Client: The target is a Uma2 family endonuclease from Alphaproteobacteria, possibly just one domain: MVEDGMFQDVWNRVELLDGRIVEMAPGSDQHGKTSAELIYLIAAGLRAAGLNAAFGVRTDGTVRIGEYSAPEPDVFVVRNFSGRTYAEASDVALLVEVSISTRADDLKIKMPMYARAGVPEAWLVEPEARLVRIFRDPRPDGSWGHESVVTEGVVAPLFSDRVRVDLAELF

The starting binder is a nanobody: QLQLVESGGGLVQAGGSMRLSCAASRNDGLLLMGWHRQAPGKQRELVAKIFLGFTDYADSVKGRFTISRDNTKNTVYLQMNSLKVEDTAVYYCAAYLQGVRKNYWGQGTQVTVSS

Computed backbone of the complex, before any changes:
Amino acid sequence: MVEDGMFQDVWNRVELLDGRIVEMAPGSDQHGKTSAELIYLIAAGLRAAGLNAAFGVRTDGTVRIGEYSAPEPDVFVVRNFSGRTYAEASDVALLVEVSISTRADDLKIKMPMYARAGVPEAWLVEPEARLVRIFRDPRPDGSWGHESVVTEGVVAPLFSDRVRVDLAELF
Amino acid sequence: QLQLVESGGGLVQAGGSMRLSCAASRNDGLLLMGWHRQAPGKQRELVAKIFLGFTDYADSVKGRFTISRDNTKNTVYLQMNSLKVEDTAVYYCAAYLQGVRKNYWGQGTQVTVSS
Repeated sequence: MVEDGMFQDVWNRVELLDGRIVEMAPGSDQHGKTSAELIYLIAAGLRAAGLNAAFGVRTDGTVRIGEYSAPEPDVFVVRNFSGRTYAEASDVALLVEVSISTRADDLKIKMPMYARAGVPEAWLVEPEARLVRIFRDPRPDGSWGHESVVTEGVVAPLFSDRVRVDLAELF
Repeated sequence: QLQLVESGGGLVQAGGSMRLSCAASRNDGLLLMGWHRQAPGKQRELVAKIFLGFTDYADSVKGRFTISRDNTKNTVYLQMNSLKVEDTAVYYCAAYLQGVRKNYWGQGTQVTVSS
């Protein structure tokens, strides 16, 4: 007879990154709290801007990138996504990763991968440092043409300056 | 809800071959599937896994075991060749649905390799 404990001993969060099946470390309480607040602020911003029919916030979902990658970003915003179990990179308007020390190496692989896939904007949210790194202008070689750091105030994504994330509420 | 139905276990002579099957009741997108085993008195260990056509194996079975998947039947196979007595274990089919982060287990099937 299979017990509930057997379900907890197998796979805990799995991604395909450049053809490698990668199991992620369990998230911290800080990671979970930051992710939840991001979801709330972005979803509230979409509704307030009247964009909630055209865009949707997703969490714990998959973005398929070519034949070799299926990452699970912490939070992402998609346009007109429905009916599929995964998004494609072309569906993504904003992609957000919450960076904690246990996941820093995987994110070094993921950020260039998102750029090569043409994701228009990605954020790396660092709760321990209380900052947001913003990546824009993705390039085919995996670099980003524009990178900036925000440590206070409000951040808004490229797709709408009315979808506002206040760092004072996030951290 | 995803159900996993295993078949193919039993008794086999050392040096022999056996194929395990695991049918998933549906394929809802990005489903990682694989096999784990637990020998008497030992911890459960990964044997093989397959995700989007990519495979990975425990070192102890590389070159002897092959995992494959038939997406038209939502079935994963473990072909076990050159079996050794130390391969004796209960073999569990497992699946992980990416995006939902849900694990599913079969009931296990006994494989016994006699010398």

Where do they meet?

Consultant: Along the target's strand residues Val14, Leu16 and Ile21, and loops carrying Trp11, Asp60, Tyr68, Glu72 and Tyr86. The site offers hydrophobic surface alongside an acidic patch. Every structure and outcome here is computed, and none comes from an assay. Numbering runs sequentially along each chain, without an antibody scheme.

Client: Would p.Phe54Val in the binder count as an affinity-maturing swap?

Consultant: Yes, predicted affinity rises sharply, and this mutant becomes the working design. In CDR2, valine touches target Leu16, Gly19 and Tyr68, as phenylalanine does. The binder resettles, however: its Gly29 and Leu31 engage target Tyr86 in place of its Leu30. The smaller side chain may permit a better overall fit.

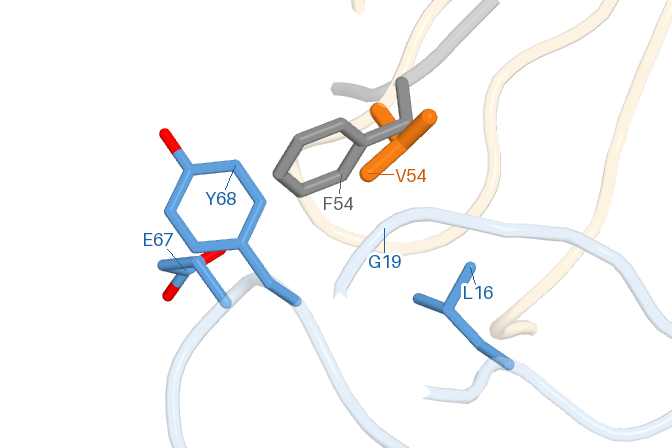
The p.Phe54Val swap, old side chain gray and new orange, with target Leu16, Gly19, Glu67 and Tyr68 in blue. Each close-up shows one of several predicted models, with close polar atoms joined by dashes; the text goes by what most predictions agree on, which may be fewer bonds.

Client: True or false: p.Leu97Asp would favor binding over the working design.

Consultant: True, as modelled, and it is carried forward. This CDR3 leucine has no steady target contact, and aspartate only grazes target Tyr86, so the contacts don't explain the gain.

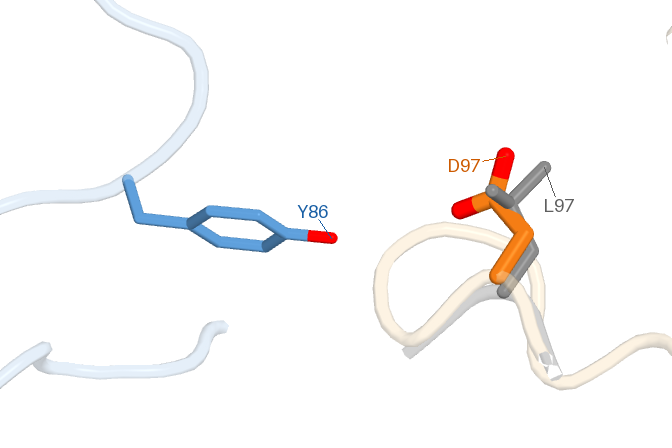
The p.Leu97Asp swap with target Tyr86.

Client: Briefly, p.Gly53Ala and binding?

Consultant: It improves predicted binding and joins the working design. This CDR2 position keeps its backbone-to-backbone hydrogen bond with target Glu67 and now also rests against Glu67 and Tyr68. The added methyl probably fills a little space. Elsewhere, binder Arg101 gains a hydrogen bond to the target's Asp60 backbone.

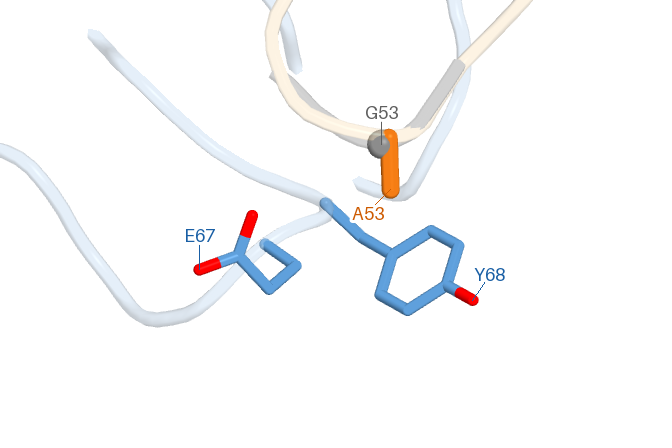
The p.Gly53Ala swap with target Glu67 and Tyr68.

Client: Would p.Gly34Ile mature affinity?

Consultant: No, it erodes predicted affinity. This CDR1 glycine just brushes target Trp11. Isoleucine makes no lasting contact, and binder Leu32 and Lys49 lose Trp11, which suggests that bulk here disturbs the packing around that ring.

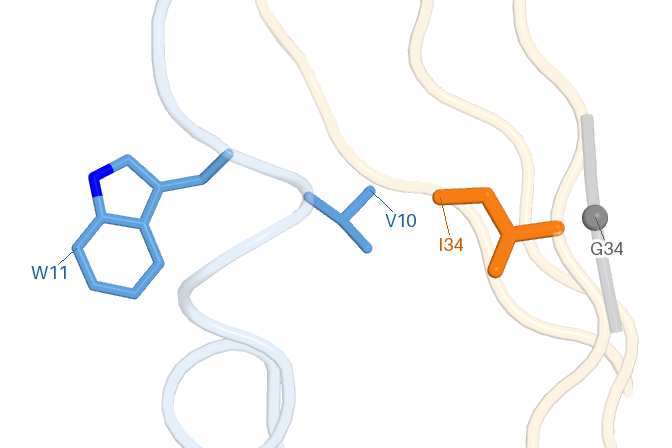
The p.Gly34Ile swap with target Val10 and Trp11.

Client: True or false: p.Phe51Met would favor binding.

Consultant: False; computed binding is about the same, so phenylalanine stays. From CDR2 it covers target Val14, Glu15, Leu16, Ile21 and Ala70. Methionine reaches all but Ala70, so another large hydrophobic side chain apparently serves.

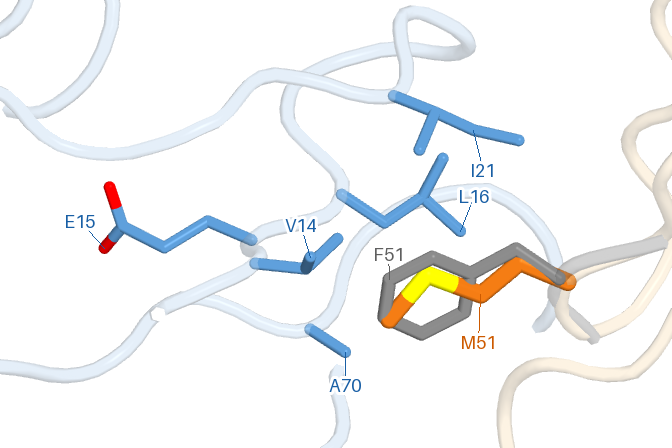
The p.Phe51Met swap with target Val14, Glu15, Leu16, Ile21 and Ala70.

Client: What does p.Leu52His do to binding?

Consultant: It impairs it badly in the prediction. This CDR2 leucine lies against target Leu16, Arg64 and Glu67, whereas histidine retains only Leu16. Binder Gly29 and Leu31 also let go of target Tyr86. A flat, polar ring seems a poor replacement for a branched hydrocarbon here.

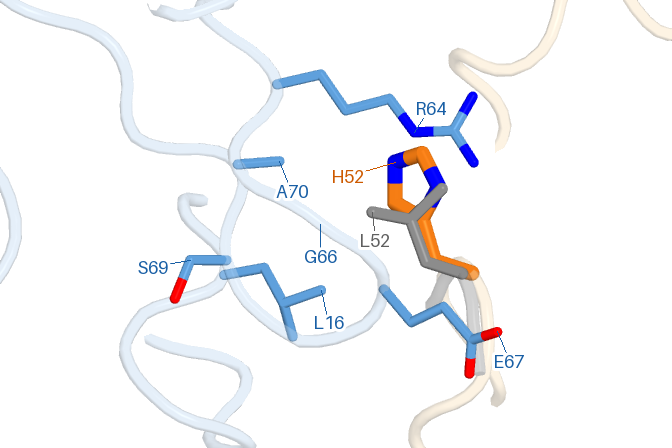
The p.Leu52His swap with target Leu16, Arg64, Glu67 and nearby loop residues.

Client: Is p.Arg101Tyr affinity-maturing?

Consultant: No, expected affinity falls. This CDR3 arginine forms salt bridges with target Asp60 and Glu72, despite sitting near the positive target Arg13. Tyrosine touches the same residues and hydrogen-bonds to Glu72 and the Asp60 backbone, but being neutral, it forms no salt bridge. The charge pairing appears to outweigh the nearby repulsion.

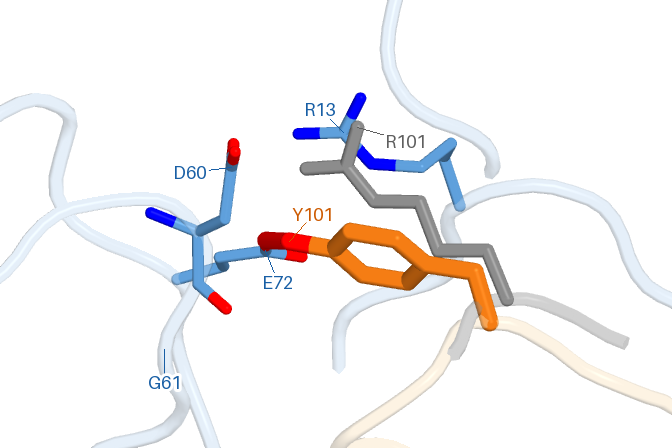
The p.Arg101Tyr swap with target Arg13, Asp60, Gly61 and Glu72.

Client: True or false: p.Val54His would favor binding.

Consultant: False; it is predicted to disfavor binding strongly. Histidine keeps valine's contacts, adds target Ile21 and hydrogen-bonds to the target's Gly19 backbone, yet binder Arg101 loses its salt bridge with target Asp60. Since phenylalanine also trails valine, a ring here may cost more across the interface than it gains locally.

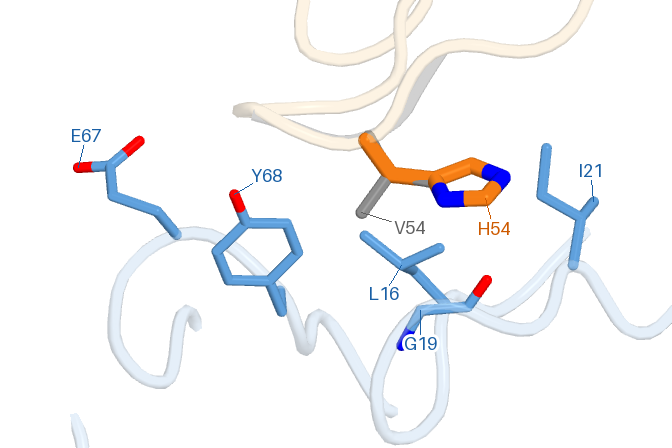
The p.Val54His swap with target Leu16, Gly19, Ile21, Glu67 and Tyr68.

Client: In short, p.Tyr96Asn and binding?

Consultant: It impairs modelled binding. This CDR3 tyrosine presses against target Trp11 and Val14 and hydrogen-bonds to the Arg13 backbone. Asparagine offers only a hydrogen bond to the Trp11 backbone, probably too little to replace the ring's packing. The salt bridge from binder Arg101 to target Asp60 goes too.

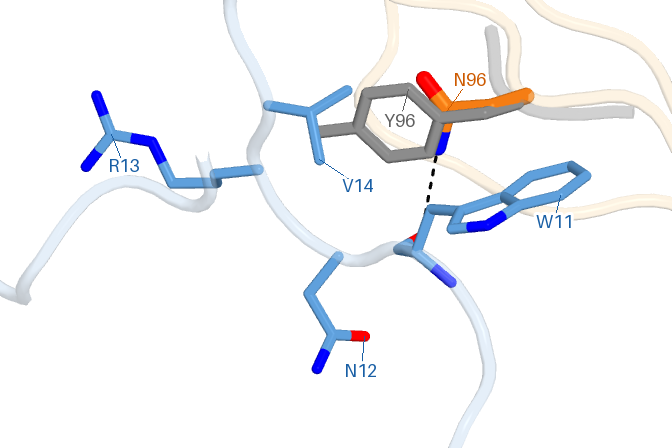
The p.Tyr96Asn swap with target Trp11, Asn12, Arg13 and Val14.

Client: Would p.Gly34Arg be considered affinity-maturing?

Consultant: No, it erodes computed affinity. Glycine's light touch on target Trp11 disappears, arginine finds no steady partner, and the binder shifts, its Leu32, His36 and Lys49 all losing Trp11. As with isoleucine, there seems to be no room.

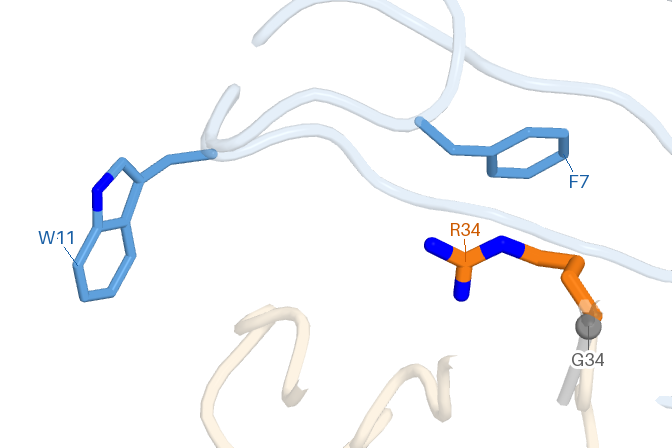
The p.Gly34Arg swap with target Phe7 and Trp11.

Client: True or false: p.Leu32Asp would favor binding.

Consultant: False; predicted binding is far weaker. Either residue at this CDR1 position contacts target Trp11, but aspartate puts a charge against a largely nonpolar ring, which is probably costly. The hydrogen bonds from binder Gly29 to target Tyr86 and from binder Tyr96 to target Arg13 are also lost.

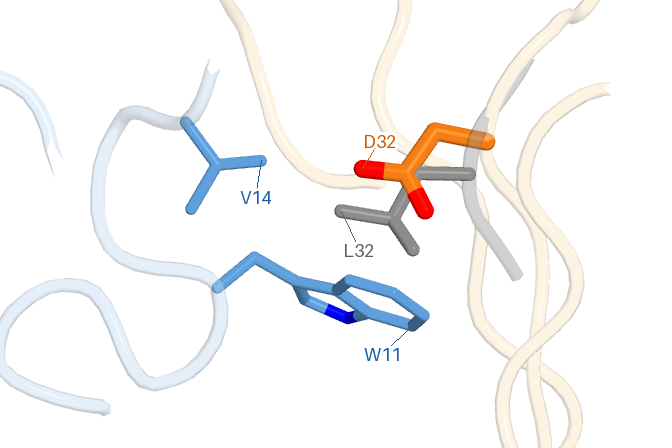
The p.Leu32Asp swap with target Trp11 and Val14.

Client: Briefly, how does p.Tyr96Asp affect binding?

Consultant: It impairs it severely, as modelled. Aspartate scarcely reaches target Trp11 and gives up tyrosine's contacts with Val14 and the Arg13 backbone. The similarly sized asparagine does less harm, so the charge may add a penalty to the lost packing.

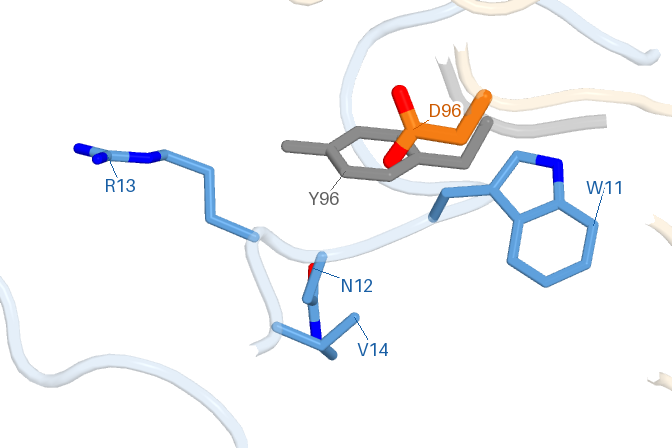
The p.Tyr96Asp swap with target Trp11, Asn12, Arg13 and Val14.

Client: Does p.Gln98Asn mature affinity?

Consultant: No, predicted affinity stays roughly flat, and glutamine remains. The shorter CDR3 amide still hydrogen-bonds to the target's Val14 backbone and leans on Tyr86. It loses the hydrogen bond to target Thr62, which therefore looks dispensable.

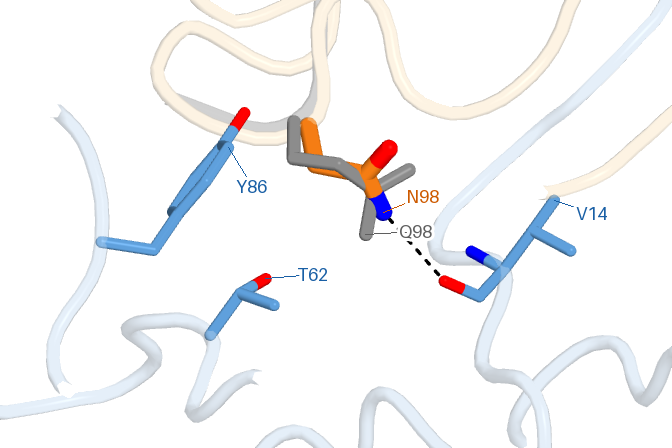
The p.Gln98Asn swap with target Val14, Thr62 and Tyr86.

Client: True or false: p.Tyr96Met would favor binding.

Consultant: False; it is expected to disfavor binding. Methionine keeps target Trp11 and picks up Asn12, but lacks tyrosine's Val14 contact and its hydrogen bond to the Arg13 backbone. Hydrophobicity alone seems insufficient here.

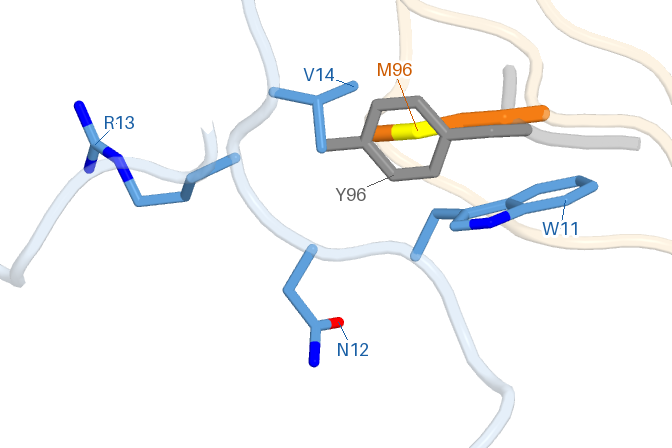
The p.Tyr96Met swap with target Trp11, Asn12, Arg13 and Val14.

Client: And the effect of p.Ala95Asp on binding?

Consultant: It greatly impairs predicted binding. This CDR3 alanine only skims target Trp11, and aspartate holds no target contact. The binder moves, and its Leu32, Lys49 and Ala94 come off Trp11. A larger, charged residue may distort the surface that receives the ring.

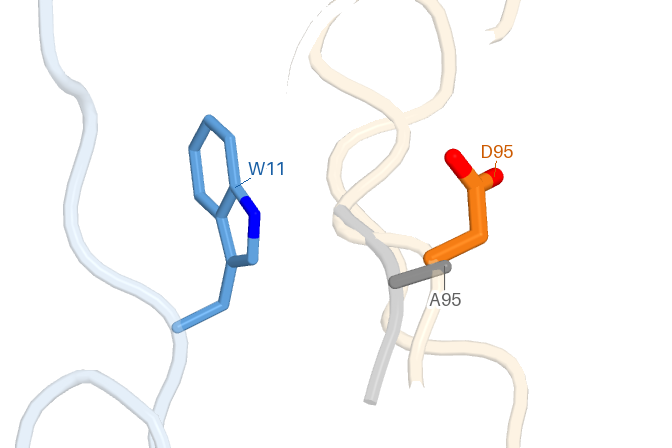
The p.Ala95Asp swap with target Trp11.

Client: Would p.Phe51Ser be an affinity-maturing swap?

Consultant: No, computed affinity drops steeply. Of the broad target patch under phenylalanine, serine reaches only Leu16, and binder Gly29 and Gln98 lose target Tyr86. Given that methionine is tolerated, the likely requirement is hydrophobic bulk.

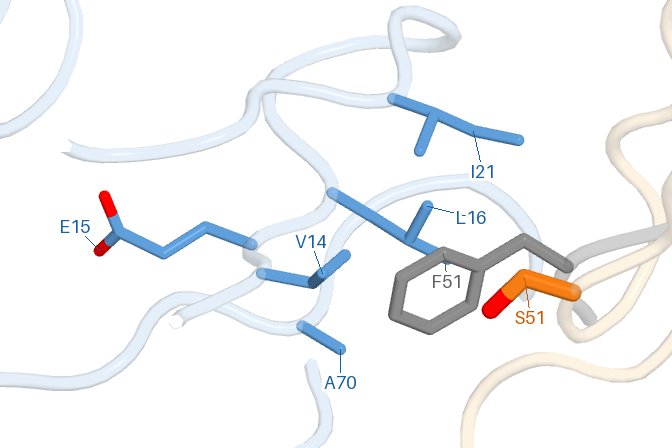
The p.Phe51Ser swap with target Val14, Glu15, Leu16, Ile21 and Ala70.

Client: Which mutant comes out best overall?

Consultant: The one combining p.Phe54Val, p.Leu97Asp and p.Gly53Ala. Its interface is confidently modelled, and its predicted binding is far better than the starting binder's. Its sequence is: QLQLVESGGGLVQAGGSMRLSCAASRNDGLLLMGWHRQAPGKQRELVAKIFLAVTDYADSVKGRFTISRDNTKNTVYLQMNSLKVEDTAVYYCAAYDQGVRKNYWGQGTQVTVSS

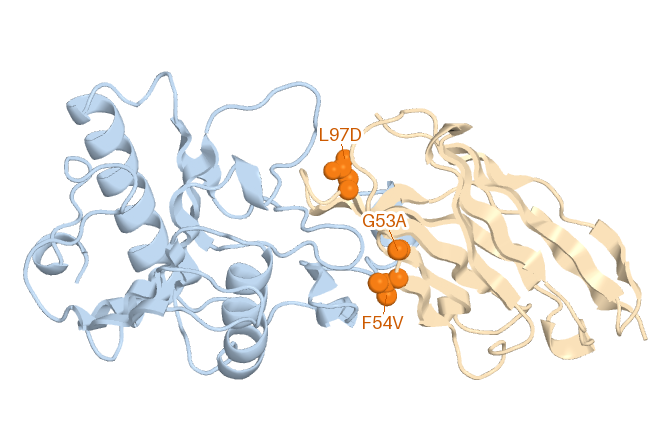
The final complex, target pale blue and binder pale orange, with side chains that differ from the start as orange spheres.

Client: So what does this target want from a binder?

Consultant: The predictions favor hydrophobic CDR2 side chains of the appropriate size over target Leu16, Ile21 and the Glu67 loop. On the binder, that means phenylalanine or methionine at 51, leucine at 52, alanine at 53 and a compact valine at 54.

Around target Trp11, they favor binder Leu32 and Tyr96, backed by the small Gly34 and Ala95. Elsewhere in CDR3, they prefer arginine at 101 to pair with target Asp60 and Glu72, accept either amide at 98, and prefer aspartate to leucine at 97 for reasons the contacts leave open.

They argue against bulk at binder position 34, rings at 54, histidine at 52, a small polar residue at 51 and aspartate at 32, 95 or 96. Extra local contacts don't ensure better predicted binding, so check what each swap does to the rest of the interface.